The target is a DUF465 domain-containing protein from Alphaproteobacteria.

Target sequence: MSKDETALVQELLVKNSEFRTLHEEHQSLKQQIGETGRTMDQFTVERLKKRKLQLKDQMAIILAASSKG

Starting nanobody, numbered sequentially along the chain: EVQLVESGGGLVQAGGSLRLSCAASGFTISDQDFYWYRQAPGKEREWVAAIYDGGSTRYADSVKGRFTISRDNSKNTVYLQMNSLKPEDTAVYYCNVLLRLRGGFVKNYWGQGTQVTVSS

A model of the two together, with the target as the first chain:
């Protein structure tokens, strides 16, 4: 992530509640996978990772829209 | 308001059975993935079972063949049938949903947990 994107991410975390919610959910799911993955079968792990990717894609949409405006 | 409320925990002798319930409110469960997790004192929370939106199920190796996850859409409730219980199954059991919302959003909800204690 570039320096300019890092700064915009920090600004969005403060000013954009939708982006902040997405970031919090992404971090929560990342922690859930990391803490509980030891007993988890591979199909379930991949299913949770797909949900995590969906959150990251939504964040990327907001980031792209904010960098143009 | 989205809520998950677990019930059915308690004290049981080794070899016994319990059925846990996870009553959902604020959304319809039929197209959602549900999970059971458990946490023993001093240990990390661990995954136990999953039921997916298509009805297929998965289990941790430690419970396979003894536990069954199921759902009843008419009661908006997910169950965990626990048979042949062992002292090692002693834990707080948590119901979890990764709720799919409009617009591709996903939101993670947990119940408050129900205690299961298996005595030898």

All structures and effects on binding described here are computed, and none has been measured.

The first candidate is V106T, in CDR3, where the binder's Val106 rests against the target's Arg51 and Leu55. With V106T, the nanobody is predicted to be a far better binder than the starting design, and it becomes the baseline. Thr106 keeps that packing and adds a hydrogen bond to Arg51. Elsewhere, the binder's Leu98 backbone bonds to Arg51 and its Asn108 to target Ser28, while its Asp33 loses a salt bridge to Arg51. Threonine probably suits the site because it has valine's shape but offers the arginine a hydroxyl.

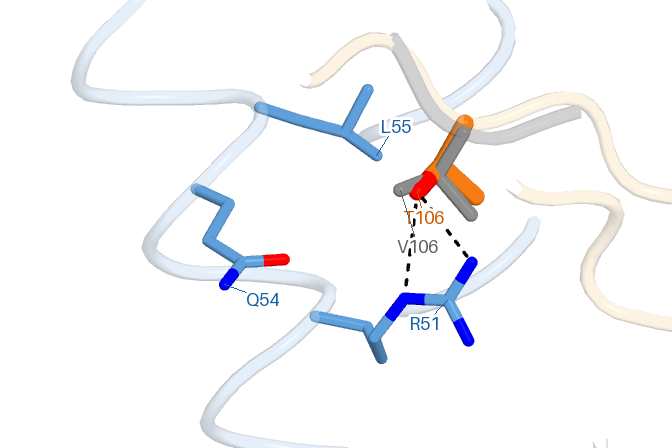
V106T, with the old side chain in gray, the new one in orange and target Arg51, Gln54 and Leu55 in blue. Here and below, any dashes link polar atoms that lie close in one sampled model; some don't hold up in repeat predictions, and the text doesn't count them.

L98Y replaces a CDR3 leucine that lies against target Leu29, Leu48 and Arg51. The L98Y variant shows much poorer predicted binding and is dropped. Tyr98 adds packing and a hydrogen bond with target Gln32, but Arg51 loses its hydrogen bonds to the binder at positions 98 and 106. The ring may be too large to sit among the target's leucines without disturbing its neighbors.

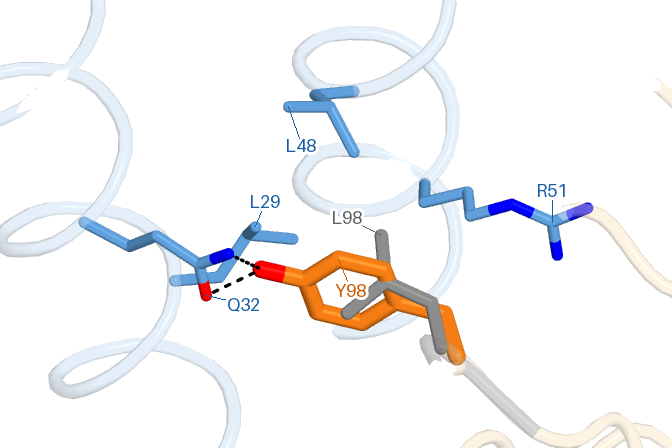
L98Y among target Leu29, Gln32, Leu48 and Arg51.

In CDR1, D33Y changes an aspartate that touches target Arg47 and forms a salt bridge with it. Swap in D33Y and the nanobody is expected to end up a far weaker binder, so Asp33 stays. The variant cannot be placed reliably on the target, which leaves its contacts unknown. Lost charge pairing and added bulk are both plausible causes.

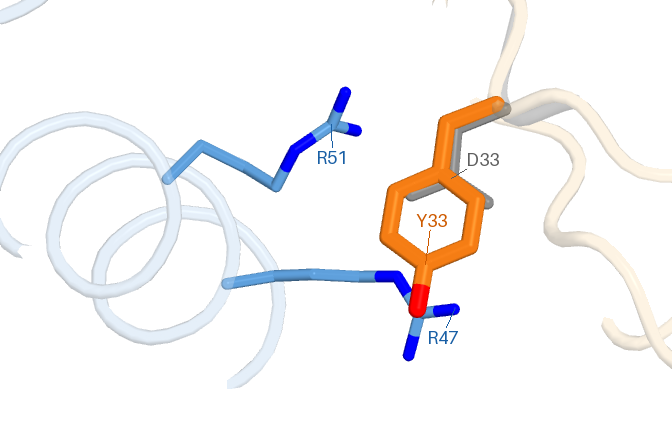
D33Y laid onto the baseline's pose, beside target Arg47 and Arg51.

D53E lengthens a CDR2 aspartate that also pairs with target Arg47. In the prediction, D53E seems not to matter for binding, and the baseline stands. Glu53 only grazes Arg47, which suggests that the salt bridge from this position contributes little.

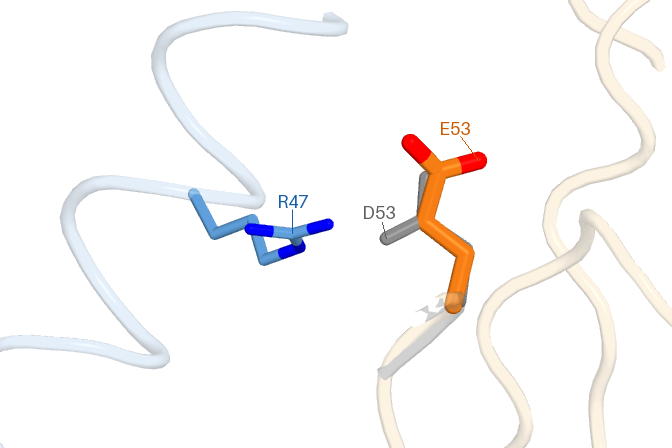
D53E next to target Arg47.

F105P puts proline in place of a CDR3 phenylalanine that leans on target Glu18 and Leu22. In a word, the forecast for F105P is worse, and by a wide margin, so it is set aside. Pro105 touches target Thr21 and Leu22, while the binder's Leu98 comes away from target Leu48 and its Arg100 from target Arg51. Proline restricts the backbone, so it may reshape the loop well beyond its own position.

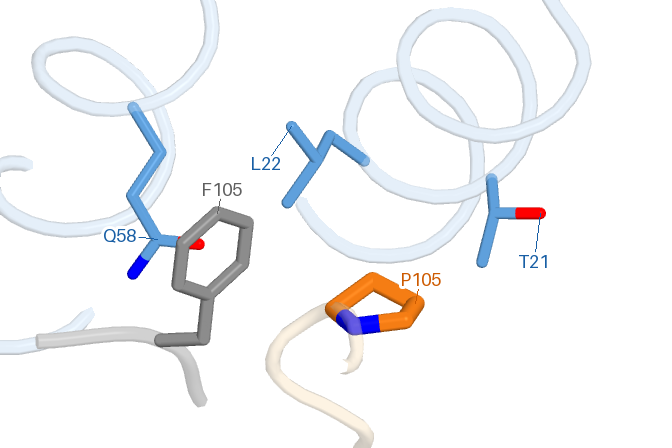
F105P near target Thr21, Leu22 and Gln58, with the old binder laid onto the new pose.

D53T returns to the CDR2 aspartate paired with target Arg47, this time removing its charge. The computed effect of D53T on binding is neutral, and Asp53 is retained. Thr53 hardly reaches Arg47. Taken with D53E, this implies that neither the charge nor the salt bridge is needed here.

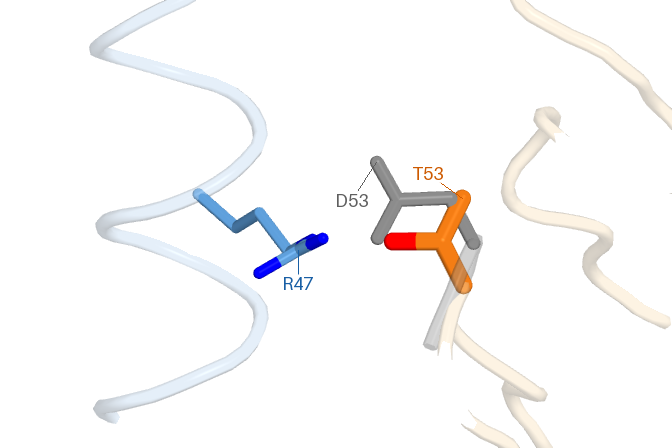
D53T next to target Arg47.

N108Q extends a CDR3 asparagine that hydrogen-bonds to target Ser28 and Gln32 and, through its backbone, to Glu25. With N108Q, the nanobody is predicted to be a far poorer binder than the baseline, and the mutation is discarded. No dependable model of the complex emerges. Glutamine carries the same amide one carbon farther out, where it may no longer meet its partners.

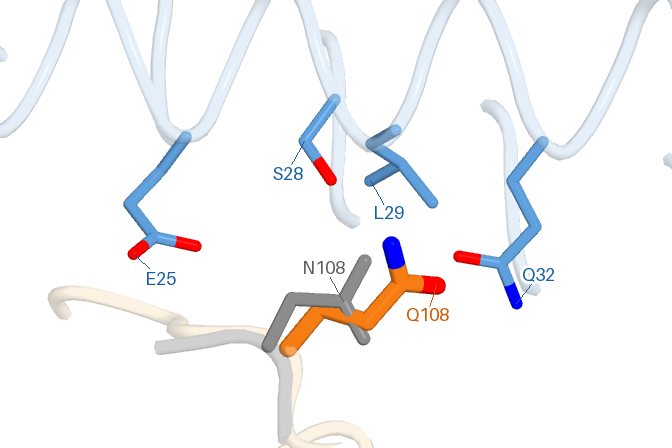
N108Q overlaid on the baseline's pose, with target Glu25, Ser28, Leu29 and Gln32.

R100W/F105K/K107R alters three CDR3 residues. The binder's Arg100 lies against target Arg51, close to the like charges of that residue and Arg47; its Phe105 covers target Glu18 and Leu22; and its Lys107 just brushes target Glu25. This variant shows far poorer modelled binding and is not kept. Its position on the target is uncertain, and the loss cannot be assigned to any one mutation.

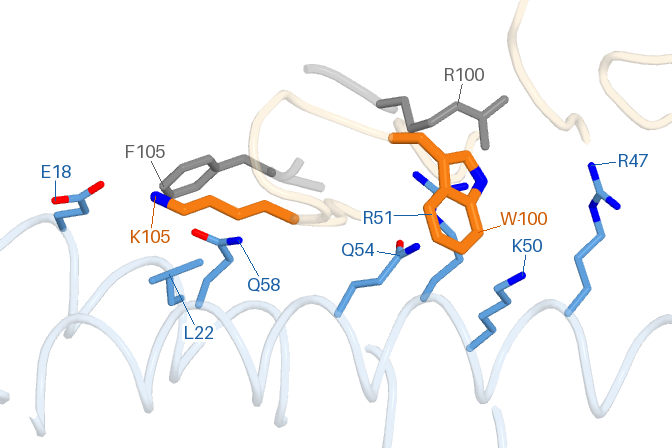
F105K and R100W laid onto the baseline's pose, with target residues including Glu18, Leu22, Arg47 and Arg51.

Y52N removes a CDR2 ring that sits against target Phe43 and Arg47, along with the tyrosine's hydrogen bonds to target Thr44. Swap in Y52N and the nanobody ends up a much weaker binder in the calculation, so Tyr52 stays. There is no trustworthy structure to inspect, but asparagine is probably too small and polar to cover the surface that the ring covers.

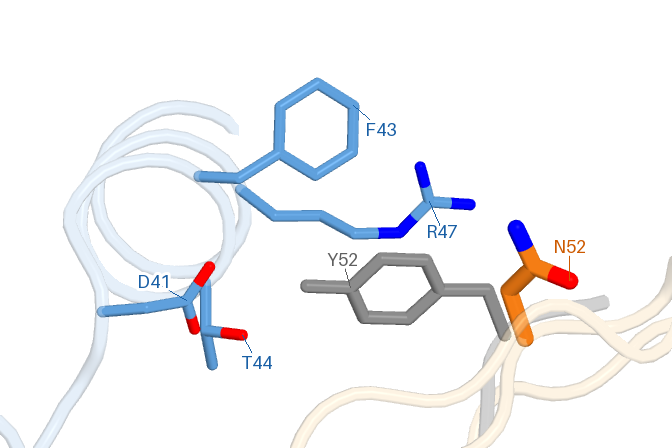
Y52N overlaid on the baseline's pose, facing target Asp41, Phe43, Thr44 and Arg47.

L99W enlarges a CDR3 leucine that has only glancing contact with target Arg51. L99W seems to make no difference to predicted binding and is not adopted. Trp99 is just as peripheral, which probably explains why its bulk is tolerated. In the binder's framework, Glu46 and Trp47 let go of target Thr39 and Trp47 meets target Asp41, at no apparent net cost.

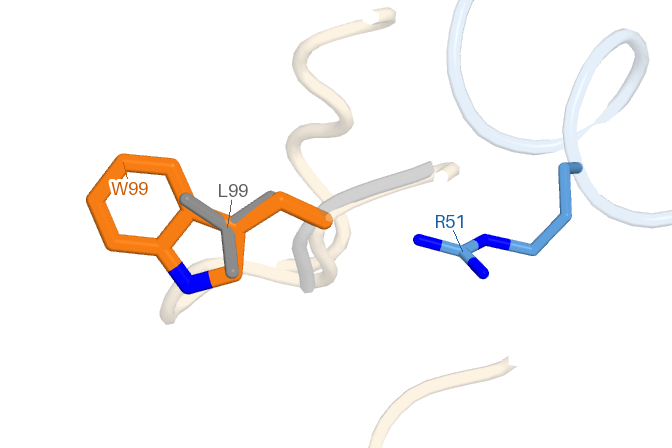
L99W near target Arg51.

G103A adds a methyl group to a CDR3 glycine that scarcely reaches target Gln58. Summed up in a word, the prediction for G103A is better, and it joins V106T in the baseline. Ala103 makes no more contact than glycine, so its own contacts do not explain the gain. Salt bridges do appear from binder Arg102 to target Glu18 and from binder Asp33 to target Arg51. Alanine, being less flexible, may steady the loop in a useful shape.

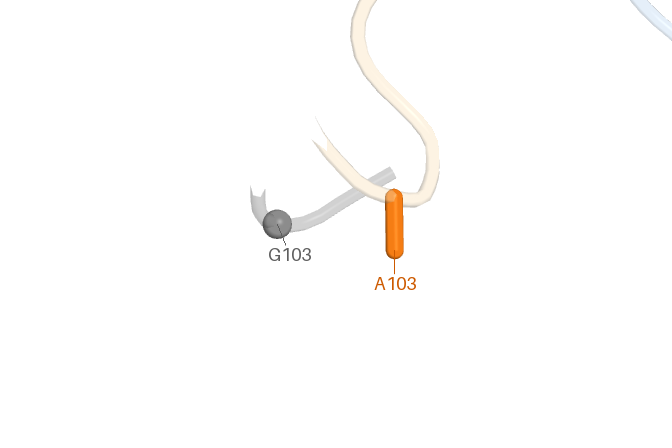
G103A in close-up, with no target residue near enough to be drawn.

F105V trims the CDR3 phenylalanine, which now touches target Glu18, Leu22 and Gln58. The effect of F105V on binding is computed to be neutral, and Phe105 remains. Of those partners, Val105 keeps only Leu22. A modest hydrophobic side chain appears sufficient, which supports the idea that proline's cost comes from its backbone more than from the missing ring.

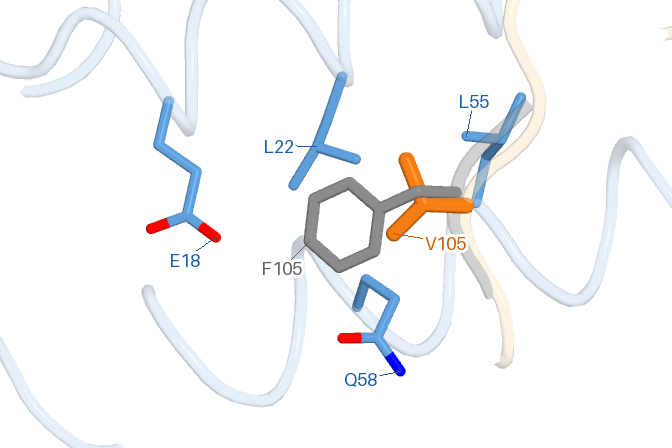
F105V with target Glu18, Leu22, Leu55 and Gln58.

T106Y replaces the CDR3 threonine that nestles against target Arg51 and hydrogen-bonds to it. With T106Y, the nanobody is expected to be a far poorer binder than the baseline, which keeps Thr106. The modelling finds no convincing way to seat the variant. Tyrosine also has a hydroxyl, but at the end of a long ring, and this site probably has room only for something near the size of valine or threonine.

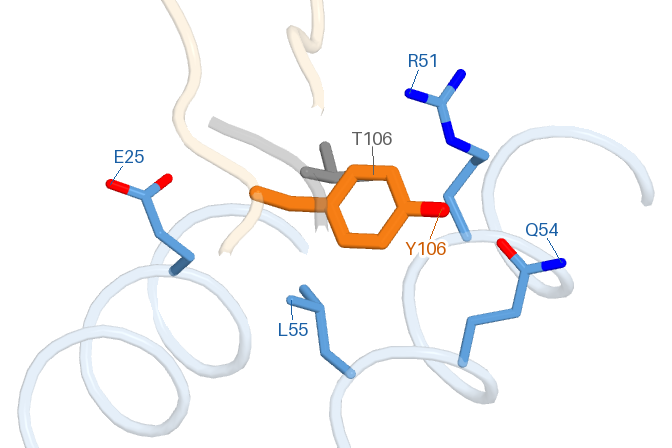
T106Y laid onto the baseline's pose, among target Glu25, Arg51, Gln54 and Leu55.

Y35L/L98T/F105D spans CDR1 and CDR3. The binder's Tyr35 contacts target Thr44 and Leu48, its Leu98 contacts target Leu29, Leu48 and Arg51, and its Phe105 contacts target Glu18, Leu22 and Gln58. The variant shows much poorer predicted binding and is dropped. Its contacts cannot be resolved. It may suffer from reduced hydrophobic cover or from an acid placed near target Glu18, but these effects cannot be separated.

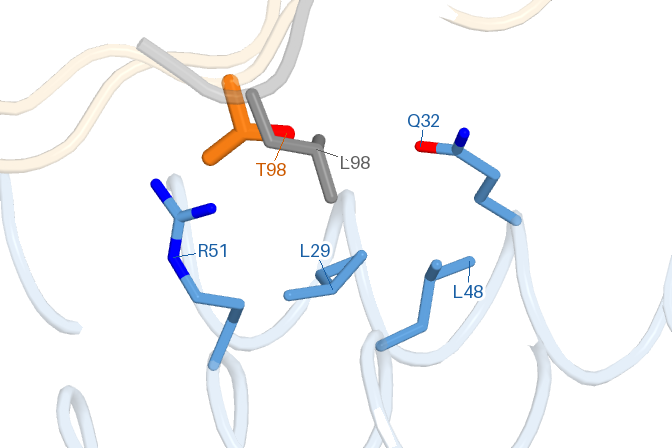
L98T overlaid on the baseline's pose, with target Leu29, Gln32, Leu48 and Arg51.

L98I changes only the branching of the CDR3 leucine that lies on target Leu29, Leu48 and Arg51. Swap in L98I and the nanobody is modelled to bind much like the baseline, so Leu98 stays. Ile98 still meets the target's leucines and keeps the backbone hydrogen bond to Arg51. Set beside L98Y, this points to a preference for a medium-sized aliphatic side chain.

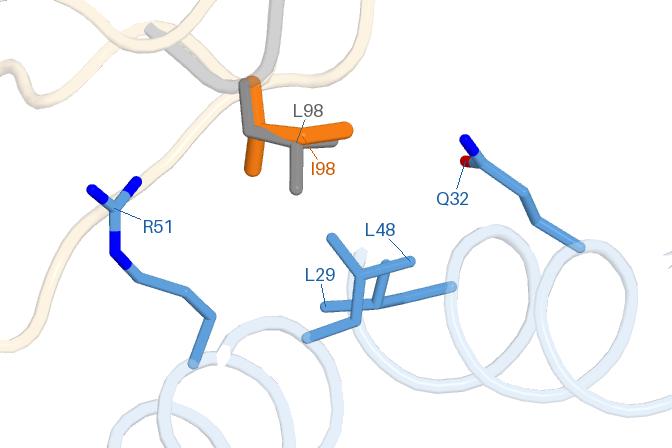
L98I among target Leu29, Gln32, Leu48 and Arg51.

Y52W/R100Q/N108M combines one CDR2 mutation with two in CDR3. The binder's Tyr52 rests on target Phe43 and Arg47 and bonds to Thr44, its Arg100 sits against the positively charged target Arg51, and its Asn108 bonds to target Glu25, Ser28 and Gln32. The combination seems to help predicted binding, and all three mutations enter the baseline. Trp52 lies across target Phe43, Thr44 and Arg47 without tyrosine's hydrogen bonds. Met108 keeps the backbone bond to Glu25 and presses against Ser28 and Gln32, while Gln100 is almost clear of Arg51. Broader packing and reduced charge repulsion may both contribute, though this candidate cannot divide the credit.

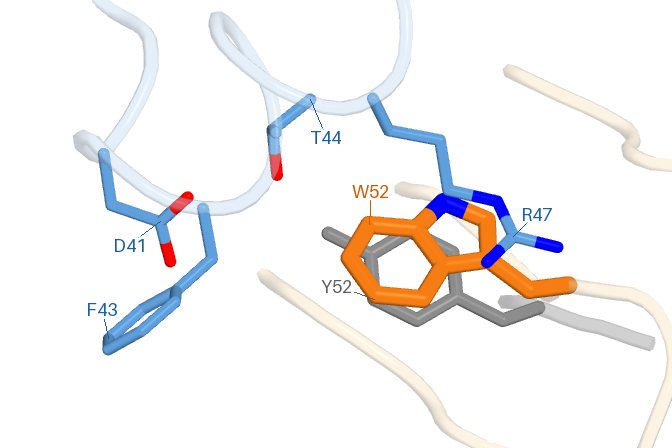
Y52W facing target Asp41, Phe43, Thr44 and Arg47.

W52Y restores tyrosine in place of the tryptophan lying on target Phe43, Thr44 and Arg47, leaving the binder's Gln100 and Met108 in place. The predicted effect of W52Y on binding is strongly detrimental, so Trp52 is kept. No reliable bound arrangement is found. Tryptophan therefore matters in this background, perhaps through its larger ring surface. Since tyrosine serves in earlier baselines, R100Q and N108M as a pair appear to depend on Trp52, and neither is shown to help alone.

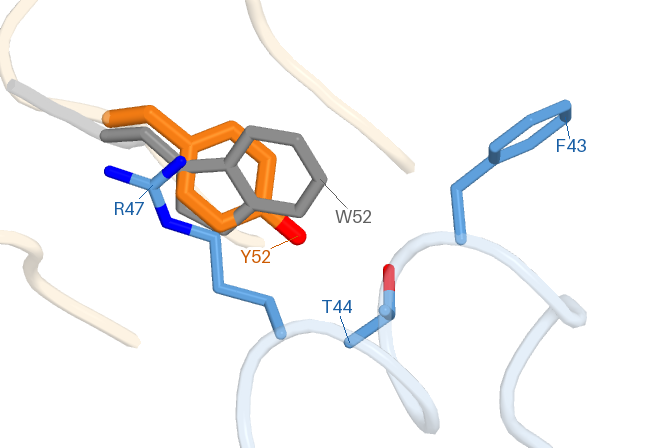
W52Y laid onto the baseline's pose, beside target Phe43, Thr44 and Arg47.

The best design overall carries Y52W/R100Q/G103A/V106T/N108M. Its interface is modelled with confidence, and it is predicted to bind far better than the starting nanobody.

Final sequence: EVQLVESGGGLVQAGGSLRLSCAASGFTISDQDFYWYRQAPGKEREWVAAIWDGGSTRYADSVKGRFTISRDNSKNTVYLQMNSLKPEDTAVYYCNVLLQLRAGFTKMYWGQGTQVTVSS

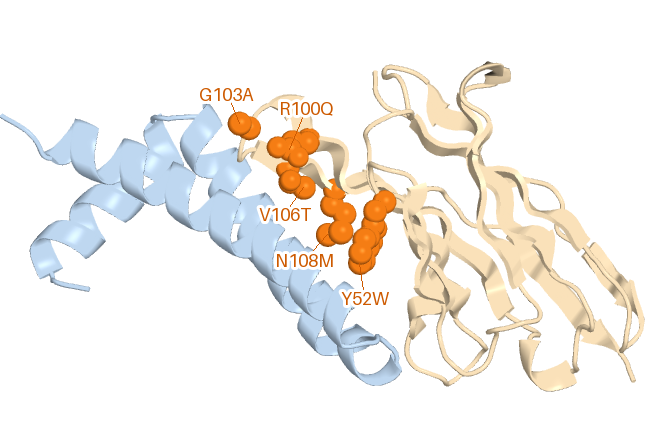
The final complex, with the target in pale blue, the binder in pale orange and side chains that differ from the start as orange spheres.

The predictions favor a binder that gives target Arg51 polar partners and covers target Phe43, Thr44 and Arg47 with an aromatic ring. On the binder, that means a compact threonine at 106, aspartate at 33, and a large aromatic at 52, specifically tryptophan when Gln100 and Met108 are present. Position 98 suits leucine or isoleucine, with its backbone bonded to target Arg51. Alanine is preferred over glycine at 103, and either phenylalanine or valine at 105 can cover target Leu22. Position 108 holds target Glu25 through its backbone and meets Ser28 and Gln32 with asparagine, or with methionine alongside Trp52 and Gln100.

The binder's framework also contributes in the model, with Tyr37 and Trp110 on target Gln32, Trp47 on target Thr39, Met40 and Thr44, and Arg58 paired with target Asp41, although no candidate tests those positions. Binder positions 53 and 99 tolerate the changes tried but gain nothing from them. The predictions argue against tyrosine at 33, 98 or 106, proline at 105, asparagine at 52 and glutamine at 108, and against assuming that mutations which help together will still help apart.